# Fitting a nanobody to a Pseudomonas DNA-binding protein

The site on this Pseudomonas DNA-binding protein poses a problem of mixed chemistry. Its helices and a neighboring loop set leucines and aromatic rings among arginines and acidic side chains. A binder has to cover the nonpolar patches while leaving each charge with either a partner or access to water.

Target sequence: MSKKITYEELMGLIAEAAVNHQQAETQRNSLRRELNALYKTYFTAYGHPYPNEPRKRIDPEDERFSGVLRFTDAAFQRWLAARYLTTSTKRKMRTLIQRLERSL

Starting nanobody: QLQLVESGGGLVQPGGSLRLSCEASGFTLRKYATGWYRQAPGKQRELVAFITSFGGTLYADSVKGRFTISRDNAKNTVYLQMNSLRPEDTAIYYCAKEDRDFGPGSDDRKLYWGKGTPVTVSS

All structures and effects described here come from computational models, and none has been checked by experiment. Residues are numbered sequentially along each chain, with no antibody numbering scheme.

At the start, the nanobody's first binding loop, CDR1, lies against target P60 and E61. CDR2 follows the helical surface from target R70 to Y84, CDR3 reaches target R32, Y39, R57 and R83, and the framework meets target Y84 and R91. Each design is built on and compared with the template, meaning the best sequence so far.

## CDR1, CDR2 and CDR3 around target F76 and L80

The first design combines A33→I in CDR1 with F102→P in CDR3, and it comes out ahead in the prediction. Alanine only grazes target L80, whereas isoleucine rests against both F76 and L80, plausibly filling a nonpolar gap. Proline gives up the phenylalanine's packing with target Y39 and I58, but meets R57 and forms a backbone-to-backbone hydrogen bond with I58. Binder D101 also gains contacts with target Y39 and F76. Either mutation could be responsible, and both enter the template.

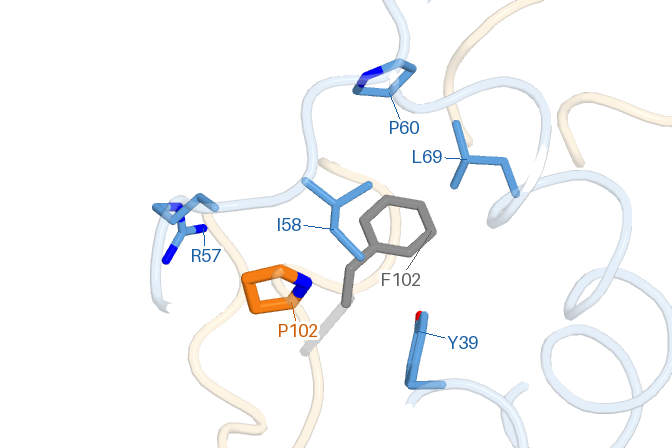
F102→P is shown near target Y39, R57 and I58, with the old side chain in gray, the new one in orange and target residues in blue. Only one of the repeated predictions is pictured each time, with dashes for its possible hydrogen bonds; only those that persist from model to model count as bonds in the text.

Pairing T52→M in CDR2 with D108→G in CDR3 leaves predicted binding about the same. Methionine extends to target L80 but loses threonine's hydrogen bond to Q77, and the glycine no longer makes a backbone hydrogen bond to target R57. Added packing may offset lost polar contacts. Neither mutation is kept.

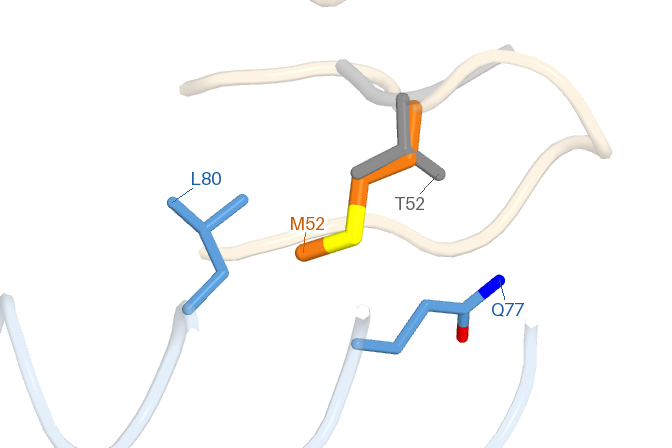
T52→M is shown with target Q77 and L80.

T52→V alone also comes out level. Valine resembles threonine in shape and still lies against target Q77, though it cannot make the side-chain hydrogen bond. Elsewhere, binder K31 picks up a salt bridge with target E63. The threonine hydroxyl appears dispensable, but with no gain the template retains it.

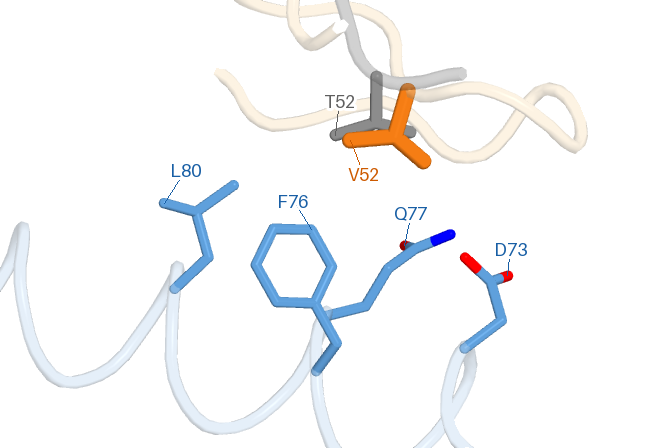
T52→V is shown among target D73, F76, Q77 and L80.

A design carrying K31→I in CDR1 and D101→L in CDR3 is predicted to bind worse. Isoleucine touches target P60 and E61, just as lysine does. Leucine finds target L69 and F76 but forfeits the aspartate's salt bridge with R32 and hydrogen bond to Y39. Binder D99 also loses its salt bridge with target R57, which now lies near the like charge of binder R100. These changes could explain the setback, although the two mutations cannot be separated. Both are dropped.

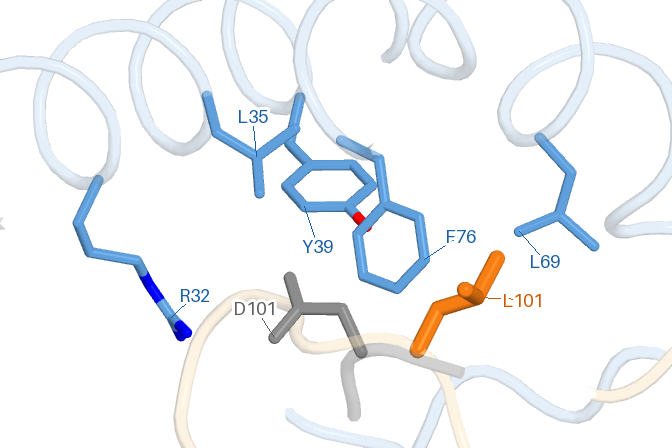
D101→L is shown with target R32, Y39, L69 and F76.

With D101→Y alone, the prediction is essentially unchanged, and the template stands. Tyrosine also gives up the bonds to target R32 and Y39, while spreading over P60, L69 and F76. The aspartate's charge therefore seems replaceable, perhaps because a large ring supplies enough packing in return.

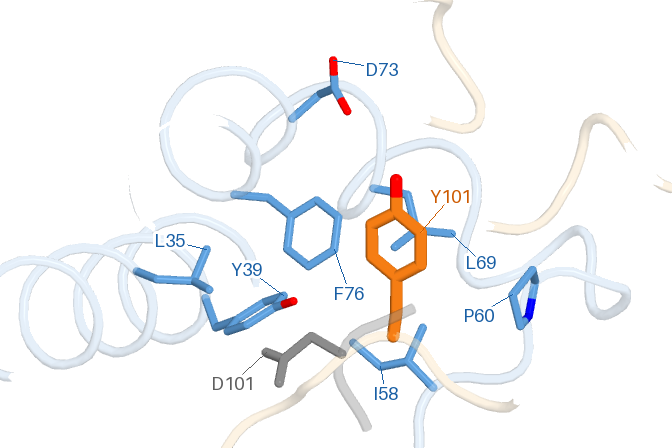
D101→Y is shown among target Y39, P60, L69 and F76.

## The target loop and the tip of CDR3

K31→F is predicted to bind better and joins the template. The residue's partners remain target P60 and E61, so the contacts alone do not explain the gain. A flat, nonpolar ring may fit against the proline better than a flexible lysine does, even with a glutamate nearby.

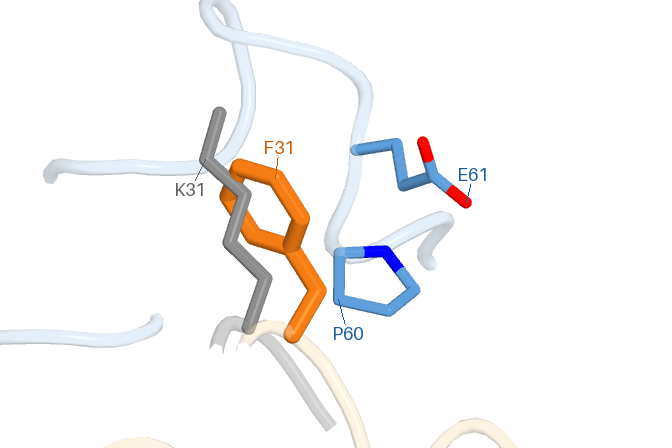
K31→F is shown beside target P60 and E61.

Two CDR3 mutations, P102→F and G103→F, together come out even with the template. In the template's current model, P102 has no stable contact and the G103 backbone hydrogen-bonds to target R32. That bond disappears, and the new rings only skim the target, at R32 and Y39 for F102 and at R32 and P54 for F103. Binder A60 and D61 gain contacts with target Y84, but there is no net benefit and the pair is set aside.

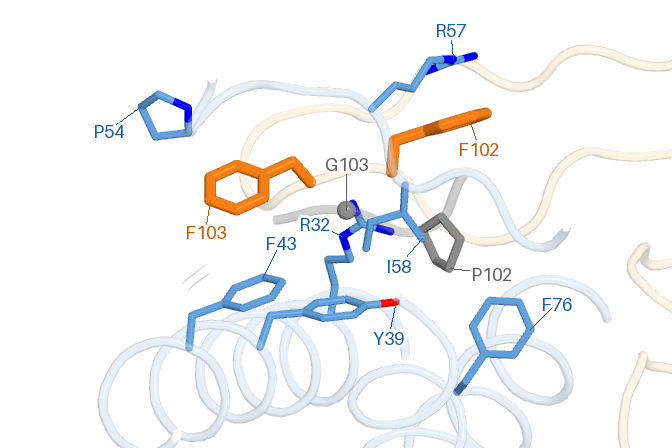
P102→F and G103→F are shown with target R32, Y39, P54 and nearby residues.

F31→H comes out behind in the prediction. Histidine keeps the packing with target P60 and E61 and even adds a hydrogen bond to the P60 backbone, while binder D107 loses a salt bridge with target R32. The new bond may not repay the cost of taking a polar ring out of water. Phenylalanine stays.

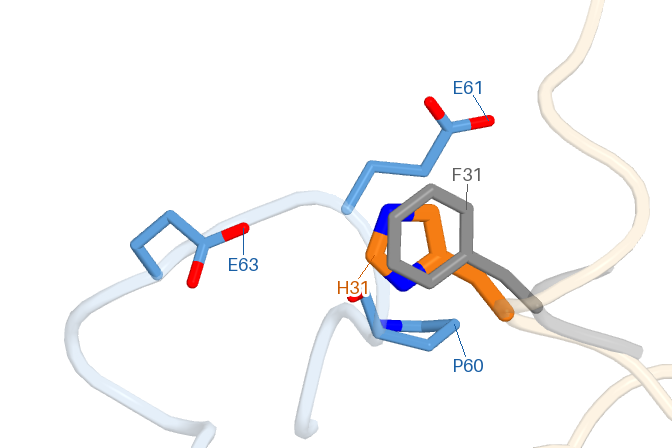
F31→H is shown with target P60, E61 and E63.

## Target L69 and the neighboring loop

S53→L in CDR2 comes out far ahead in the prediction and is carried forward. Serine has no lasting contact, and leucine only brushes target L69. Framework residues A60 and D61 also engage target Y84, through packing and a backbone hydrogen bond. Those framework contacts appeared without benefit in the double-phenylalanine design, so the size of this gain is not fully explained. Leucine may help seat CDR2 against a nonpolar patch.

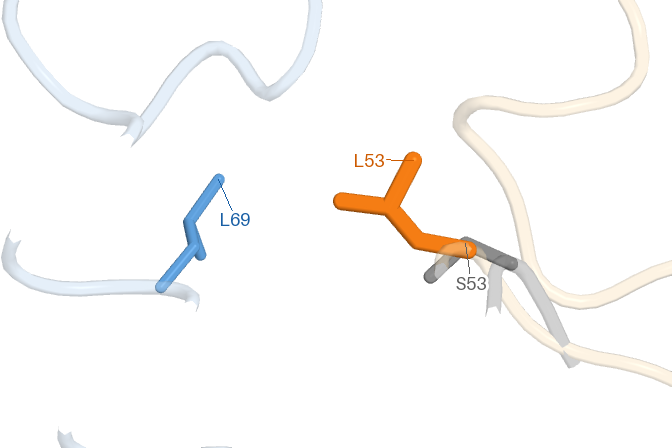
S53→L is shown next to target L69.

Predicted binding holds steady when G103→Q and K110→Q are made together in CDR3. Q103 exchanges glycine's backbone hydrogen bond to target R32 for packing against R57, while neither residue at binder position 110 engages the target. The trade appears neutral and is not adopted.

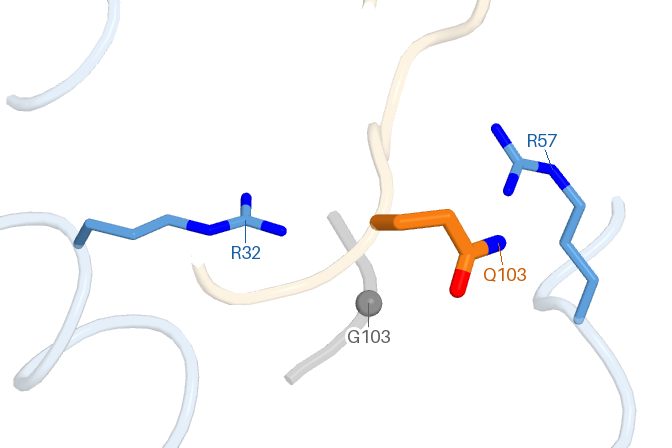
G103→Q is shown with target R32 and R57.

The CDR2 mutation F54→L is predicted to bind far worse. Phenylalanine spans target L69, R70 and D73, but the smaller leucine reaches only R70 and D73. Backbone hydrogen bonds from binder R45 to target R91 and from binder D61 to target Y84 are lost too. The ring, which stays in the template, may help position the whole nanobody.

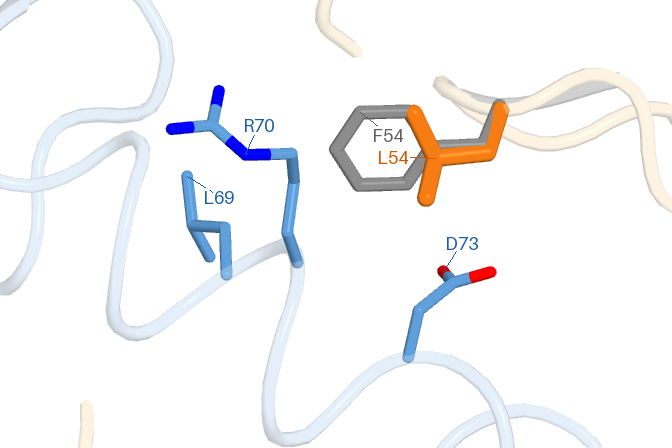
F54→L is shown with target L69, R70 and D73.

Back in CDR1, F31→V falls far behind in the prediction and is discarded. Valine still touches target P60 and E61, but binder A60 and D61 let go of target Y84. Nonpolar character alone seems insufficient here, perhaps because a short, branched side chain cannot cover the loop as a ring does.

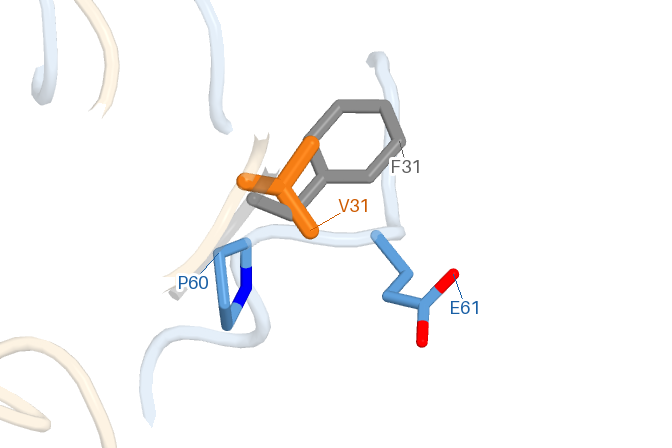
F31→V is shown beside target P60 and E61.

Enlarging the CDR2 ring with F54→W gives much worse predicted binding. Tryptophan keeps target L69 and D73 but loses R70, and binder A60 and D61 again part from target Y84. With both a smaller and a larger replacement faring poorly, this position appears to need the shape of the template's phenylalanine.

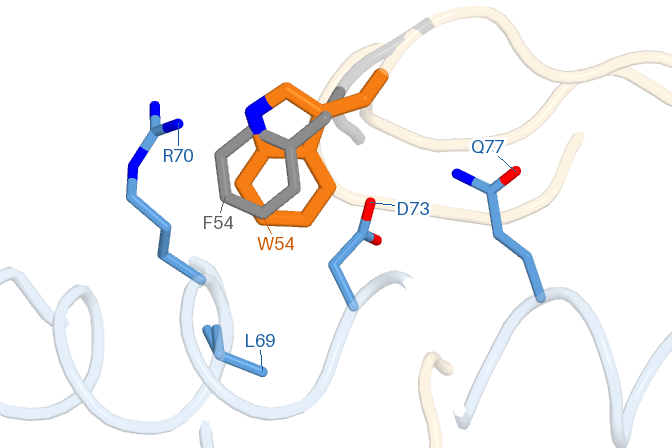
F54→W is shown among target L69, R70, D73 and Q77.

D99→Q in CDR3 makes little difference to the prediction and is not kept. The aspartate has only a marginal contact with target R57 in this template, and glutamine has none that persists. The salt bridge seen here in the starting model probably contributes little.

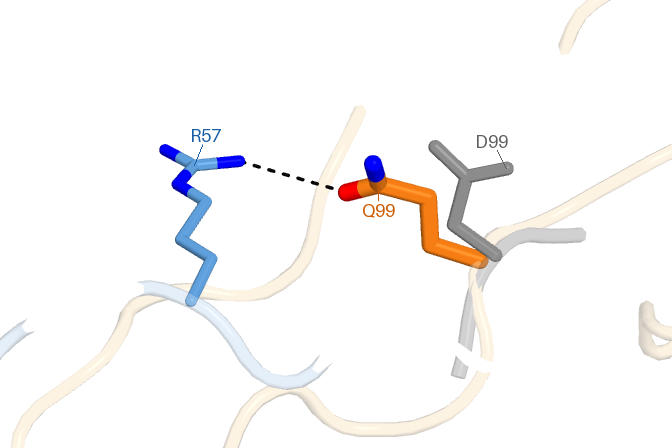
D99→Q is shown near target R57.

F31→W comes out far behind in the prediction. Tryptophan meets the same target residues, P60 and E61, while binder R45 loses its hydrogen bond to target R91 and binder A60 leaves target Y84. The extra bulk may shift the nanobody enough to loosen distant contacts. The template keeps phenylalanine, whose size and nonpolar face seem to matter together.

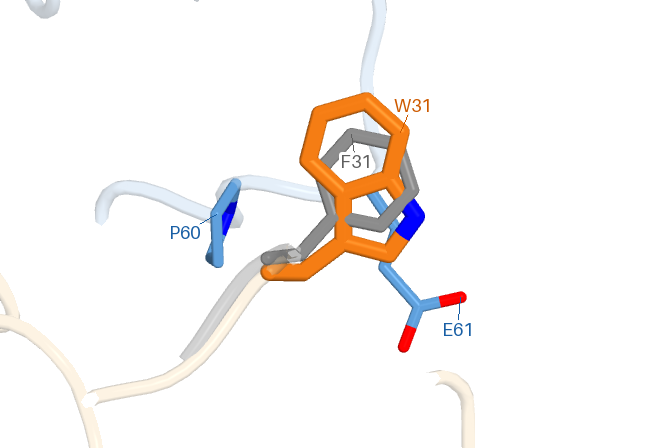
F31→W is shown beside target P60 and E61.

## CDR3 among the target's aromatics and arginines

P102→W is predicted to bind about as well as the template. Where proline has no consistent contact, tryptophan lies against target I58, P60, L69 and F76, and its backbone hydrogen-bonds to Y39 and I58. However, binder R100 loses its contacts with target L69 and T72 and approaches the like charge of R32, while binder Y32 loses its packing with target P60. One residue's gains may be paid for by others. Proline remains.

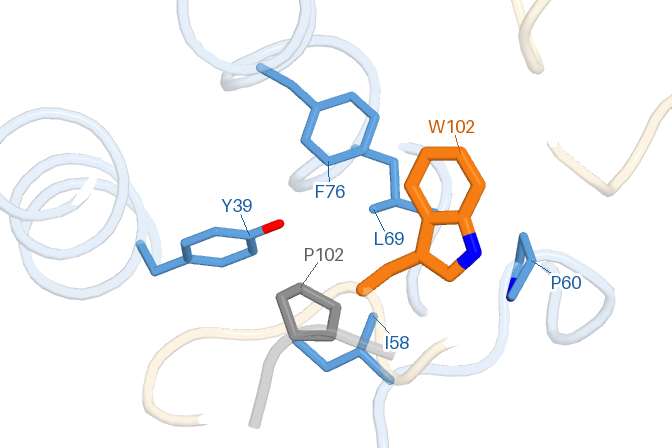
P102→W is shown with target Y39, I58, P60, L69 and F76, with the old binder superimposed on the new pose.

Together, R100→I and D107→I come out ahead in the prediction, and both pass into the template. The arginine hydrogen-bonds to target Y39 and T72 and touches L69 and F76, whereas I100 rests against W79. D107 only grazes target R32 and W79, and I107 has no regular partner. Binder D101 and P102 both gain contact with target I58. Removing a positive charge near the target's arginines may let CDR3 settle better, but neither mutation is tested alone.

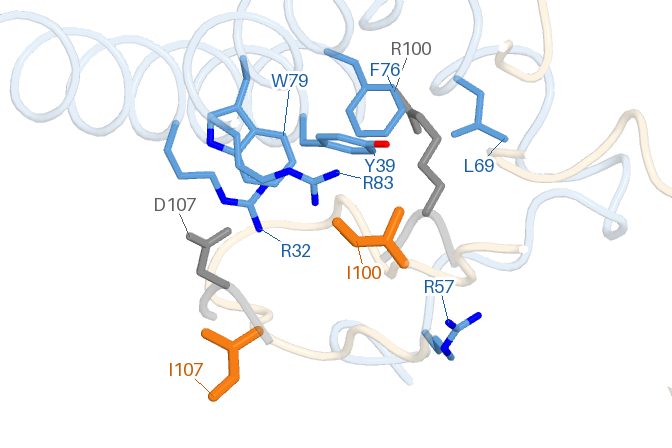
R100→I and D107→I are shown among target R32, Y39, L69, F76 and W79.

E98→S is predicted to bind far worse, so glutamate stays. It forms a salt bridge with target R83 that the short, neutral serine cannot replace. Binder Y32, T52 and A60 also lose contacts with target P60, Q77 and Y84, respectively, although binder P102 gains some with target Y39 and L69. The salt bridge probably anchors more than its immediate surroundings.

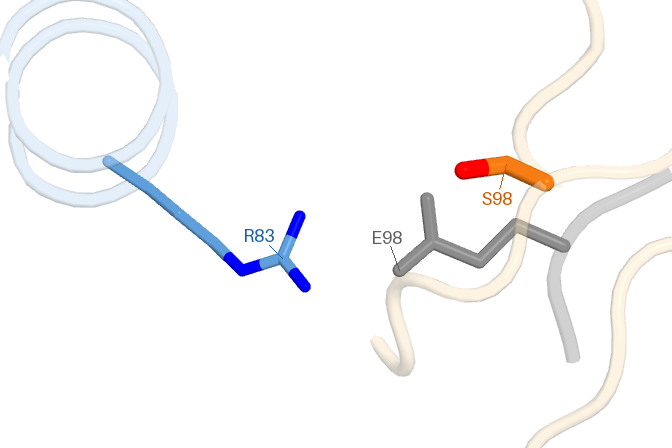
E98→S is shown next to target R83.

## The whole interface

The best design carries K31→F, A33→I, S53→L, R100→I, F102→P and D107→I. It is predicted to bind far better than the starting nanobody, and its interface is modelled with confidence.

Final sequence: QLQLVESGGGLVQPGGSLRLSCEASGFTLRFYITGWYRQAPGKQRELVAFITLFGGTLYADSVKGRFTISRDNAKNTVYLQMNSLRPEDTAIYYCAKEDIDPGPGSIDRKLYWGKGTPVTVSS

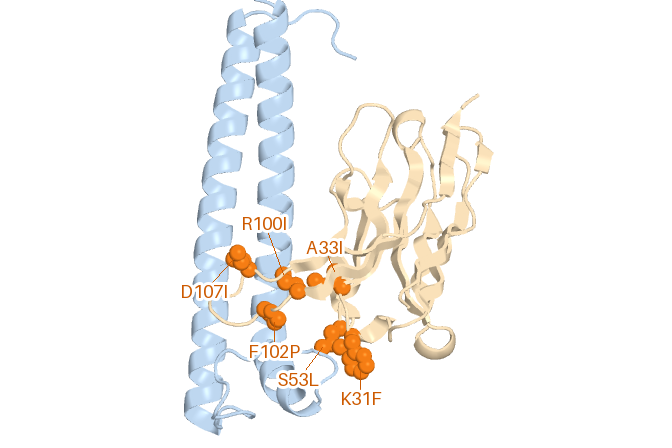
The final complex is shown with the target in pale blue, the binder in pale orange and the side chains that differ from the start as orange spheres.

For this target, the predictions favor closely fitted nonpolar side chains supported by a well-placed negative charge. Binder F31 covers target P60 and E61, binder L53 and F54 gather around target L69, and binder E98 pairs with target R83. Binder I33 against target F76 and L80, I100 against target W79, and P102 beside target I58 are also favored, though each arrives with a second mutation. Framework contacts with target Y84 or R91 are lost in all the largest setbacks and look worth preserving.

The predictions argue against smaller, larger or more polar replacements for binder F31, against resizing F54, and against removing the acid at position 98. Binder positions 52, 99, 102 and 103 are more tolerant, but extra bulk at the tip of CDR3 brings no predicted gain, even when it adds contacts.